# Nanobody variants against a Roseateles TonB C-terminal domain-containing protein

The target is a TonB C-terminal domain-containing protein from Roseateles.

Target sequence: MNRCAIAALFAAAAVSLSAHAQTHRPFTPQTLRGELVVQQSPDVTLNGKAARMAPGARLRSDAHMLLPPGSVAGQKLTVHYTLDPNGLLMDVWVLNSAELANKTWPRTAQEAATWAFDPATQTWLKR

Starting nanobody, numbered sequentially rather than by an antibody scheme: QWQLVESGGGLVQAGGSLRLSCTASGFTFRLLNFGWYRQTAGNEREWVAWITNKGNIHYADSVKGRFTISRDNAKNTVYLQMNSLKPEDTAVYYCAAIDVHRARGTFLMYWGQGTPVTVSS

Backbone model:
Amino acid sequence: MNRCAIAALFAAAAVSLSAHAQTHRPFTPQTLRGELVVQQSPDVTLNGKAARMAPGARLRSDAHMLLPPGSVAGQKLTVHYTLDPNGLLMDVWVLNSAELANKTWPRTAQEAATWAFDPATQTWLKR
Amino acid sequence: QWQLVESGGGLVQAGGSLRLSCTASGFTFRLLNFGWYRQTAGNEREWVAWITNKGNIHYADSVKGRFTISRDNAKNTVYLQMNSLKPEDTAVYYCAAIDVHRARGTFLMYWGQGTPVTVSS
Repeated sequence: MNRCAIAALFAAAAVSLSAHAQTHRPFTPQTLRGELVVQQSPDVTLNGKAARMAPGARLRSDAHMLLPPGSVAGQKLTVHYTLDPNGLLMDVWVLNSAELANKTWPRTAQEAATWAFDPATQTWLKR
Repeated sequence: QWQLVESGGGLVQAGGSLRLSCTASGFTFRLLNFGWYRQTAGNEREWVAWITNKGNIHYADSVKGRFTISRDNAKNTVYLQMNSLKPEDTAVYYCAAIDVHRARGTFLMYWGQGTPVTVSS
């Protein structure tokens, strides 16, 4: 949703509305959706299977703040993530409400390679 | 309505100590994880210390051995004991709560308003 046009006319109302809603972050077409549980960093489960965070991997909250992975250990999180060339997790984002409302997102590399992505709207078309 | 209220900041000389407090209300406190973040001018907020609802503790490398995080569930309060303070520790310190179950709605993370700490040379 483009809030710039609304904010120009209703700055106070737009600011109040923005205070109640989170903003969808701009993800890349290489970004996948999954379910993450931090076990003992760097060890995790991703979609119920053993996986590992890369050296220098970053986990960010729904407020886009860095989290030490241990701060959320044992908790099932819906995330977006990217992988390094060795299949290790590099960037991981705990989804906010706007991102969770965006239901159509690839969960596998094959889906991401097959579906069409619009980076401006952060939407996918299944093919 | 929820609140996170930080206190205990102020001016201290290098080598000194401060204890920050964060009192939470409007949450089921024992179910939350908590962290302290700090922010200097022109930089993003950076993580300093975290404590989970099970008592697991994590520190940033820059503060290990000098800072201690703790929680008192009976008082709904999280503490940051800061010892051997350096001028580089000068920042606004923020309390953060993580509600991993999102019991209060859509947010994972909640913030206090911050408490300034100045460490003079």

All structures and mutation effects here are computed, not measured in the laboratory.

## Contacts across the three CDRs

Round 1 tries N33F/R102I, which is predicted to be harmful. In the starting binder, N33 in CDR1 hydrogen-bonds to the backbone of target S71, and R102 in CDR3 to that of target L95. Neither hydrophobic replacement can make such a bond, which may be why the variant has no reliable pose.

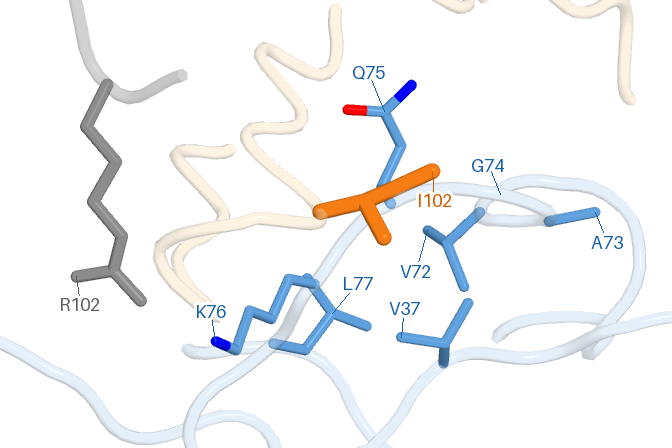
R102I is overlaid near target V72, Q75 and K76, with the old side chain gray, the new one orange and the target blue. These views use one predicted model apiece and draw its polar contacts as dashes; the text follows the consensus of the predictions, so the two can differ.

In round 2, H58E/F107I is predicted to be harmless. Binder position 58, in CDR2, trades packing against target G70 for a hydrogen bond to its backbone. Position 107, in CDR3, leaves target Q22 for S61 and V72. The binder shifts, gaining a backbone bond to target T78 but losing bonds to L95 and D62. These changes may cancel, and the start remains the running best.

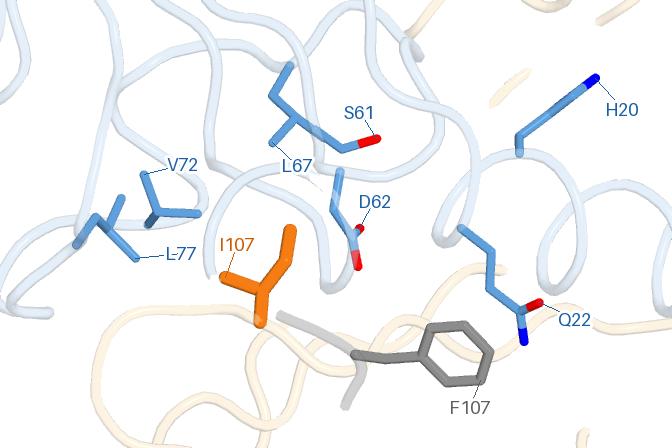
F107I is shown with target Q22, S61 and V72.

W50S/F107L, in round 3, is predicted to be harmful. The binder's W50, in CDR2, rests against target P68 and S71, a surface that little serine probably cannot cover. The variant has no dependable placement, and this round cannot separate the two mutations.

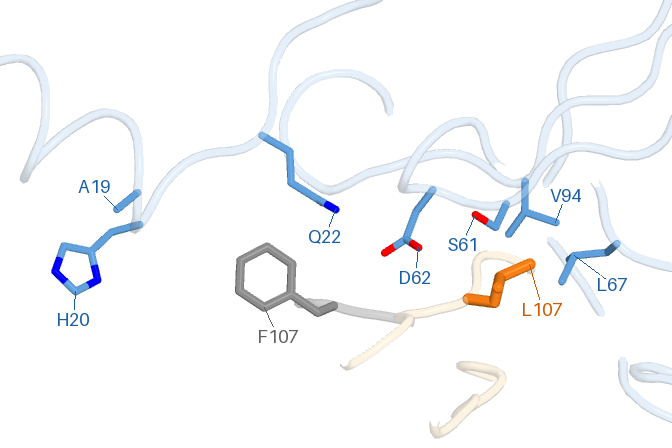
F107L is overlaid near target Q22, S61 and D62.

## CDR3 beside target D62

Round 4 brings L108D/M109D, with a harmful predicted effect. Both original binder residues hydrogen-bond through their backbones to target D62, while L108 packs against target D62 and V94, and M109 against target S61 and L67. No clear pose emerges, plausibly because the aspartates remove hydrophobic surface and put negative charge beside an acidic residue.

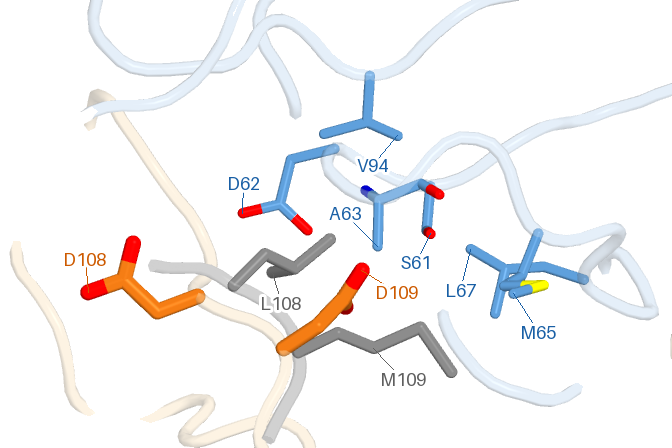
L108D/M109D is overlaid near target D62, L67 and V94.

L108S alone, in round 5, is also predicted to be harmful, leaving the pose uncertain. Serine adds no charge, so leucine's packing against target D62 and V94 seems to matter in this arrangement of CDR3.

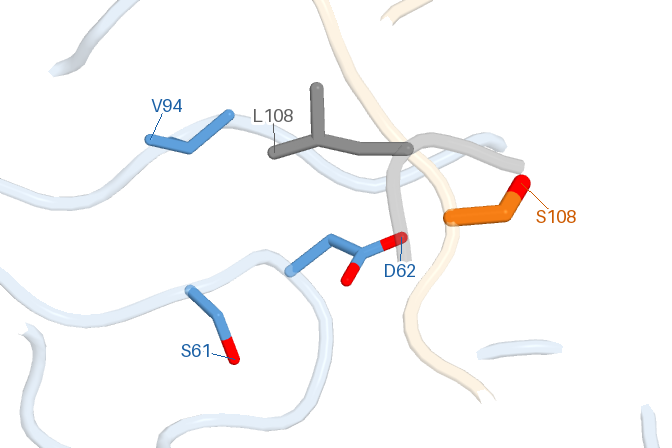
L108S appears beside target S61, D62 and V94.

## Around the target's G70–V72 helix

For round 6, the prediction is that T52L is harmful. The binder's T52, in CDR2, only grazes target G70 and S71. Leucine is larger and lacks a hydroxyl, so it may crowd the helix, though there is no trustworthy pose to confirm this.

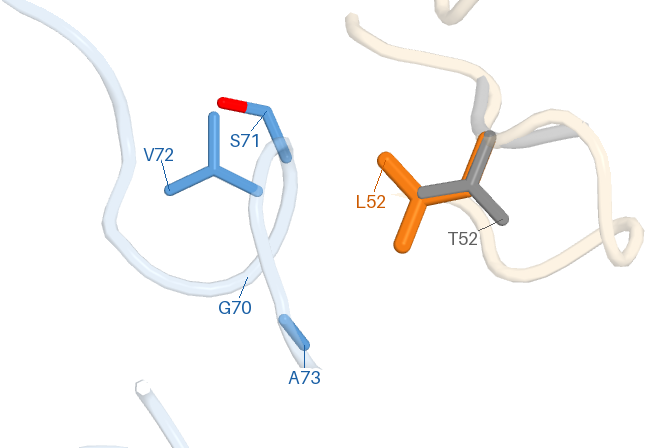
T52L is overlaid near target G70, S71 and V72.

Round 7's I98V/F107K is predicted to be harmful. Binder I98, in CDR3, lies against target L67 and V72. Valine shortens that reach, while lysine puts a charge where a ring met target Q22. Either could explain why the variant finds no settled position.

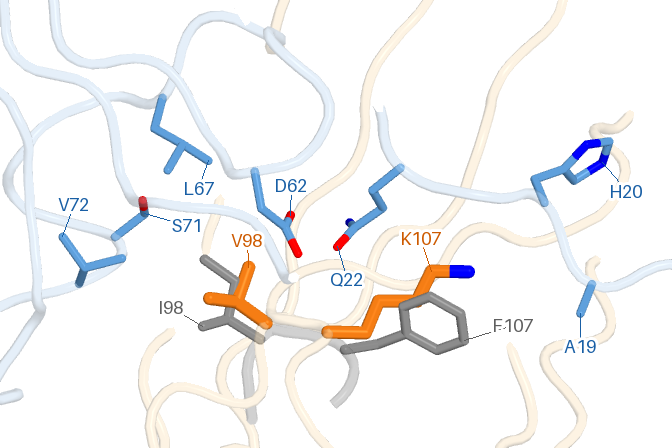
I98V/F107K is shown with target Q22, L67 and V72.

I98W/F107H follows in round 8 and is likewise predicted to be harmful, again without a reliable pose. Tryptophan may be too bulky beside target L67 and V72, or histidine too polar at binder position 107.

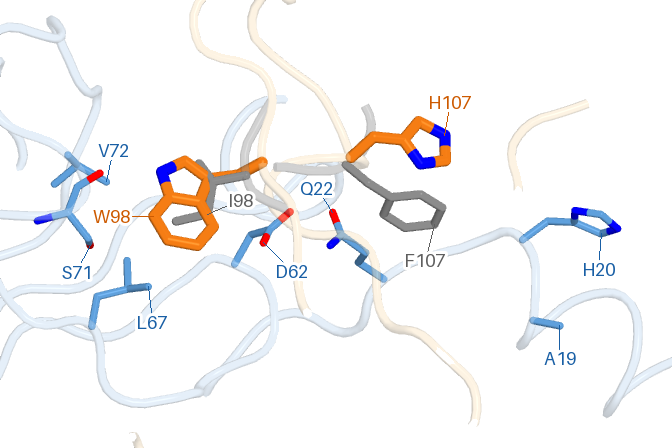
I98W/F107H is overlaid near target Q22, L67 and V72.

## CDR3 positions 106 to 108

In round 9, F107L by itself is predicted to be helpful and becomes part of the running best. Where phenylalanine touched polar target Q22, leucine settles against hydrophobic V72, L77 and V94. The binder shifts: its G105 pairs backbones with target T78, and its T106 leaves target S97 to replace binder R102 in bonding to target L95. Binder L108 loses its bond to target D62.

Leucine's shape seems to suit this patch, since the isoleucine variant of round 2 also shifts but gains nothing overall, although H58E clouds that comparison. W50S now looks like the liability in round 3.

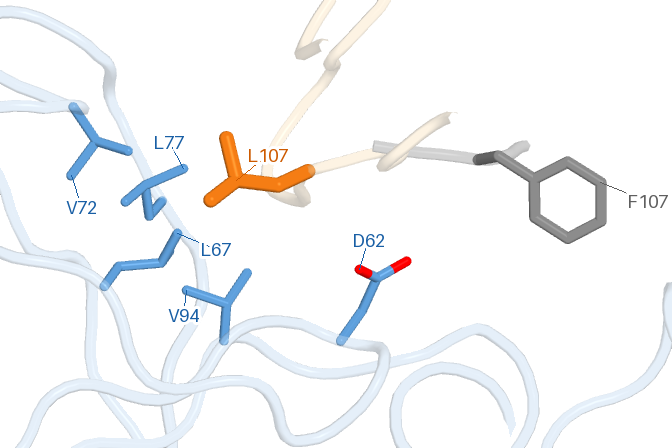
F107L is shown in the new pose with target V72, L77 and V94.

Round 10 tests L108I, which is predicted to be harmless and is not kept. In the shifted pose, neither leucine nor isoleucine holds a lasting contact with the target, so there is apparently little to gain or lose.

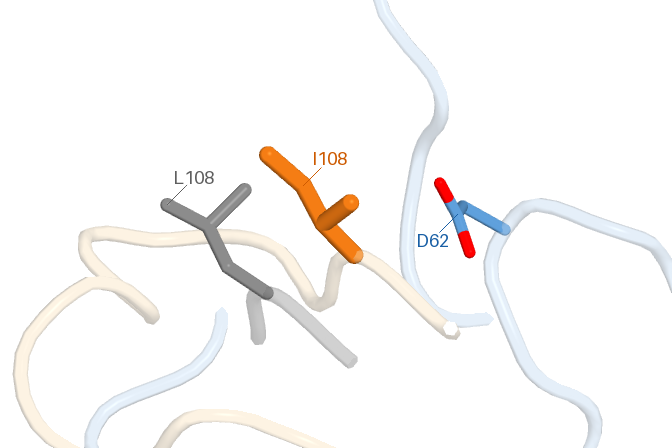
L108I appears near target D62.

The T106V/L108R pair of round 11 is predicted to be harmful. Valine resembles threonine but has no hydroxyl, and the bond to the backbone of target L95 disappears. Binder R108 forms no stable contact, despite the nearby target D62. The lost bond is a plausible cause, but the arginine may contribute.

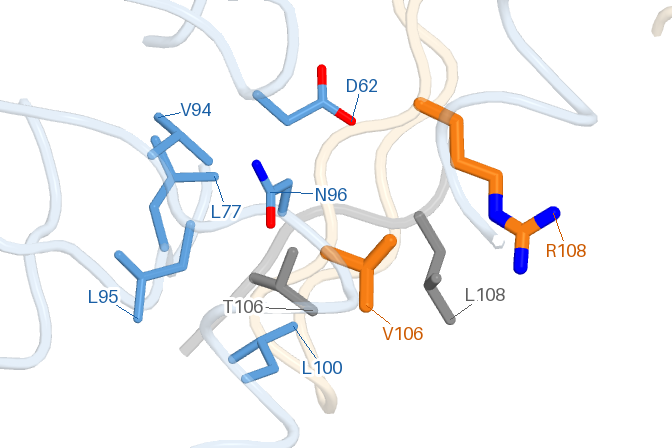
T106V/L108R is shown with target D62, V94 and L95.

Round 12 combines N33Y/L107V and is predicted to be very harmful, with no credible pose. Tyrosine probably cannot reproduce asparagine's bond to target S71, and valine may be too short to span target V72, L77 and V94. Separate anchors may therefore fail together.

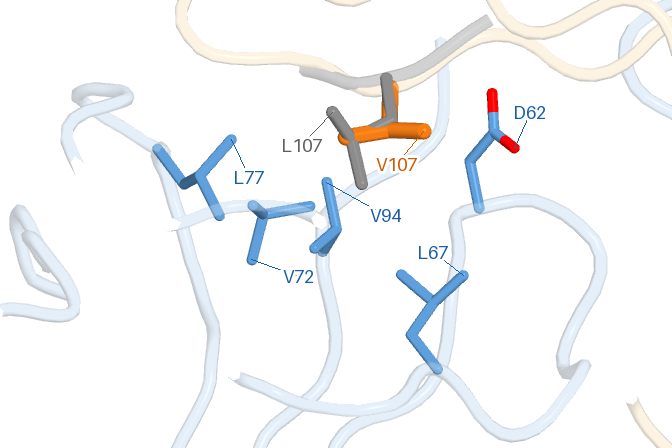
L107V appears with target V72, L77 and V94.

## The target surface from P68 to K76

H58F/L108S, in round 13, is predicted to be helpful, and both mutations enter the running best. Binder F58 covers target P68 and G70 as histidine did, and framework W47 gains contact with target L67. A less polar ring may suit proline and glycine better, though its effect is not isolated. Binder position 108 stays disengaged, which could explain why serine is acceptable now but not in round 5: a mutation's effect depends on the pose around it.

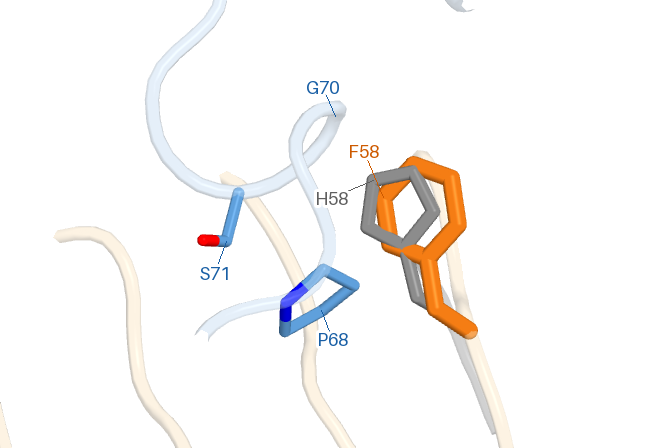
H58F is shown beside target P68, G70 and S71.

In round 14, N33P is predicted to be harmful. Proline cannot donate a hydrogen bond and merely brushes target S71. Bonds from binder G105 and T106 to target K76 and L95 also vanish, and new contacts by binder I98 and R104 apparently do not compensate. This single mutation gives the clearest case for keeping asparagine.

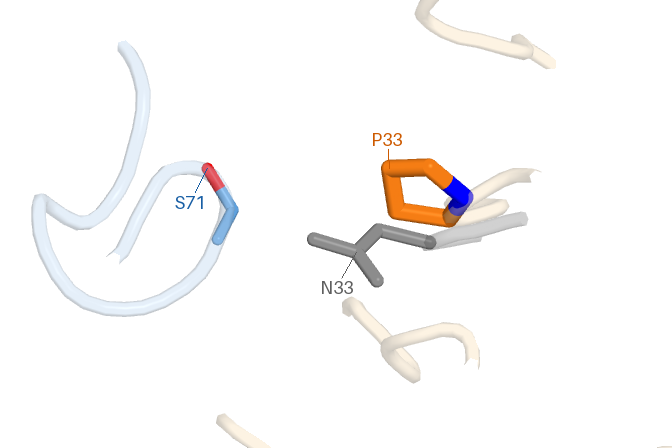
N33P appears beside target S71.

Round 15 introduces W50L/R102H, which is predicted to be helpful and is carried forward. Binder L50 keeps tryptophan's contacts with target P68 and S71 but not L67. Whereas R102 no longer has a consistent partner, H102 packs against target Q75 and K76 and hydrogen-bonds to the K76 backbone.

Binder F58 also reaches target S71, and binder M109 meets target S61 and M65. These gains seem to outweigh the loss of binder E44's salt bridge to target R60, W47's contact with target L67 and G105's bond to target K76. Neither mutation can take sole credit.

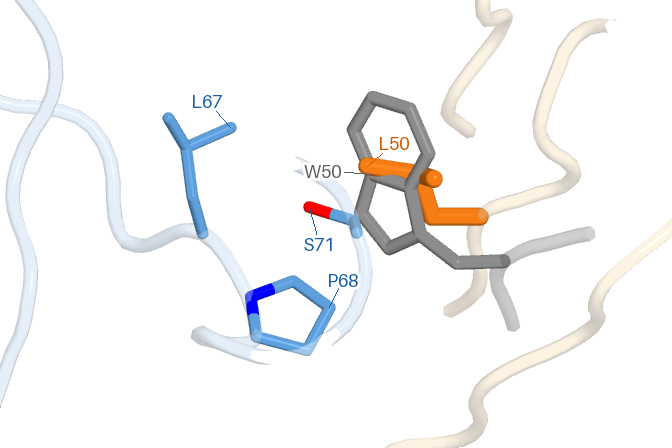
W50L is shown with target L67, P68 and S71.

With N33H/V100N in round 16, the predicted effect is harmful. Binder H33 loses the bond to target S71 and scarcely reaches it, while N100 lies against target Q75 as valine did. The contacts point toward position 33, without clearing position 100.

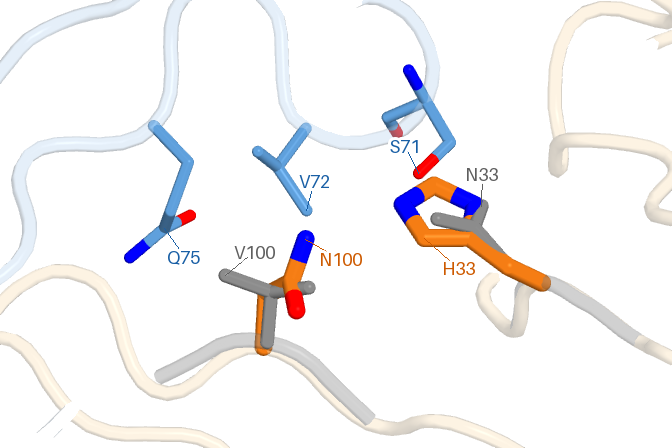
N33H/V100N is shown in the new pose with target S71, V72 and Q75.

## The whole interface

The overall best is the round 15 design, carrying W50L/H58F/R102H/F107L/L108S. It is predicted to be far better than the start, and its interface is modelled with confidence.

Its sequence: QWQLVESGGGLVQAGGSLRLSCTASGFTFRLLNFGWYRQTAGNEREWVALITNKGNIFYADSVKGRFTISRDNAKNTVYLQMNSLKPEDTAVYYCAAIDVHHARGTLSMYWGQGTPVTVSS

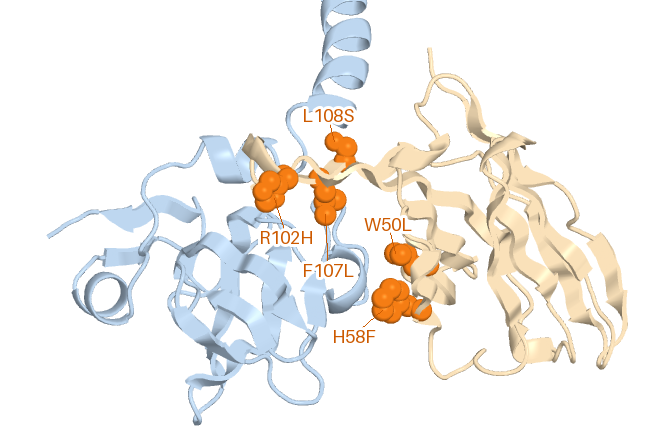
The final complex has the target pale blue, the binder pale orange and the side chains that differ from the start as orange spheres.

The predictions favor a binder that covers hydrophobic patches and hydrogen-bonds to exposed target backbone. Leucine is preferred at binder position 107, ending up against target S61 and V94. Nonpolar L50 and aromatic F58 cover target P68 and S71, while the binder's Y37, R45, M109 and W111 surround target M65. The backbone bonds come from binder N33, Y37, H102 and G105, to target S71, L66, K76 and T78 respectively.

The predictions argue against replacing binder N33 or putting leucine at 52. Less certainly, since the evidence comes from paired mutations, they disfavor serine at 50, resizing I98, valine at 106, short or polar side chains at 107, and acidic residues beside target D62. Binder position 108 appears to accept serine once L107 is in place.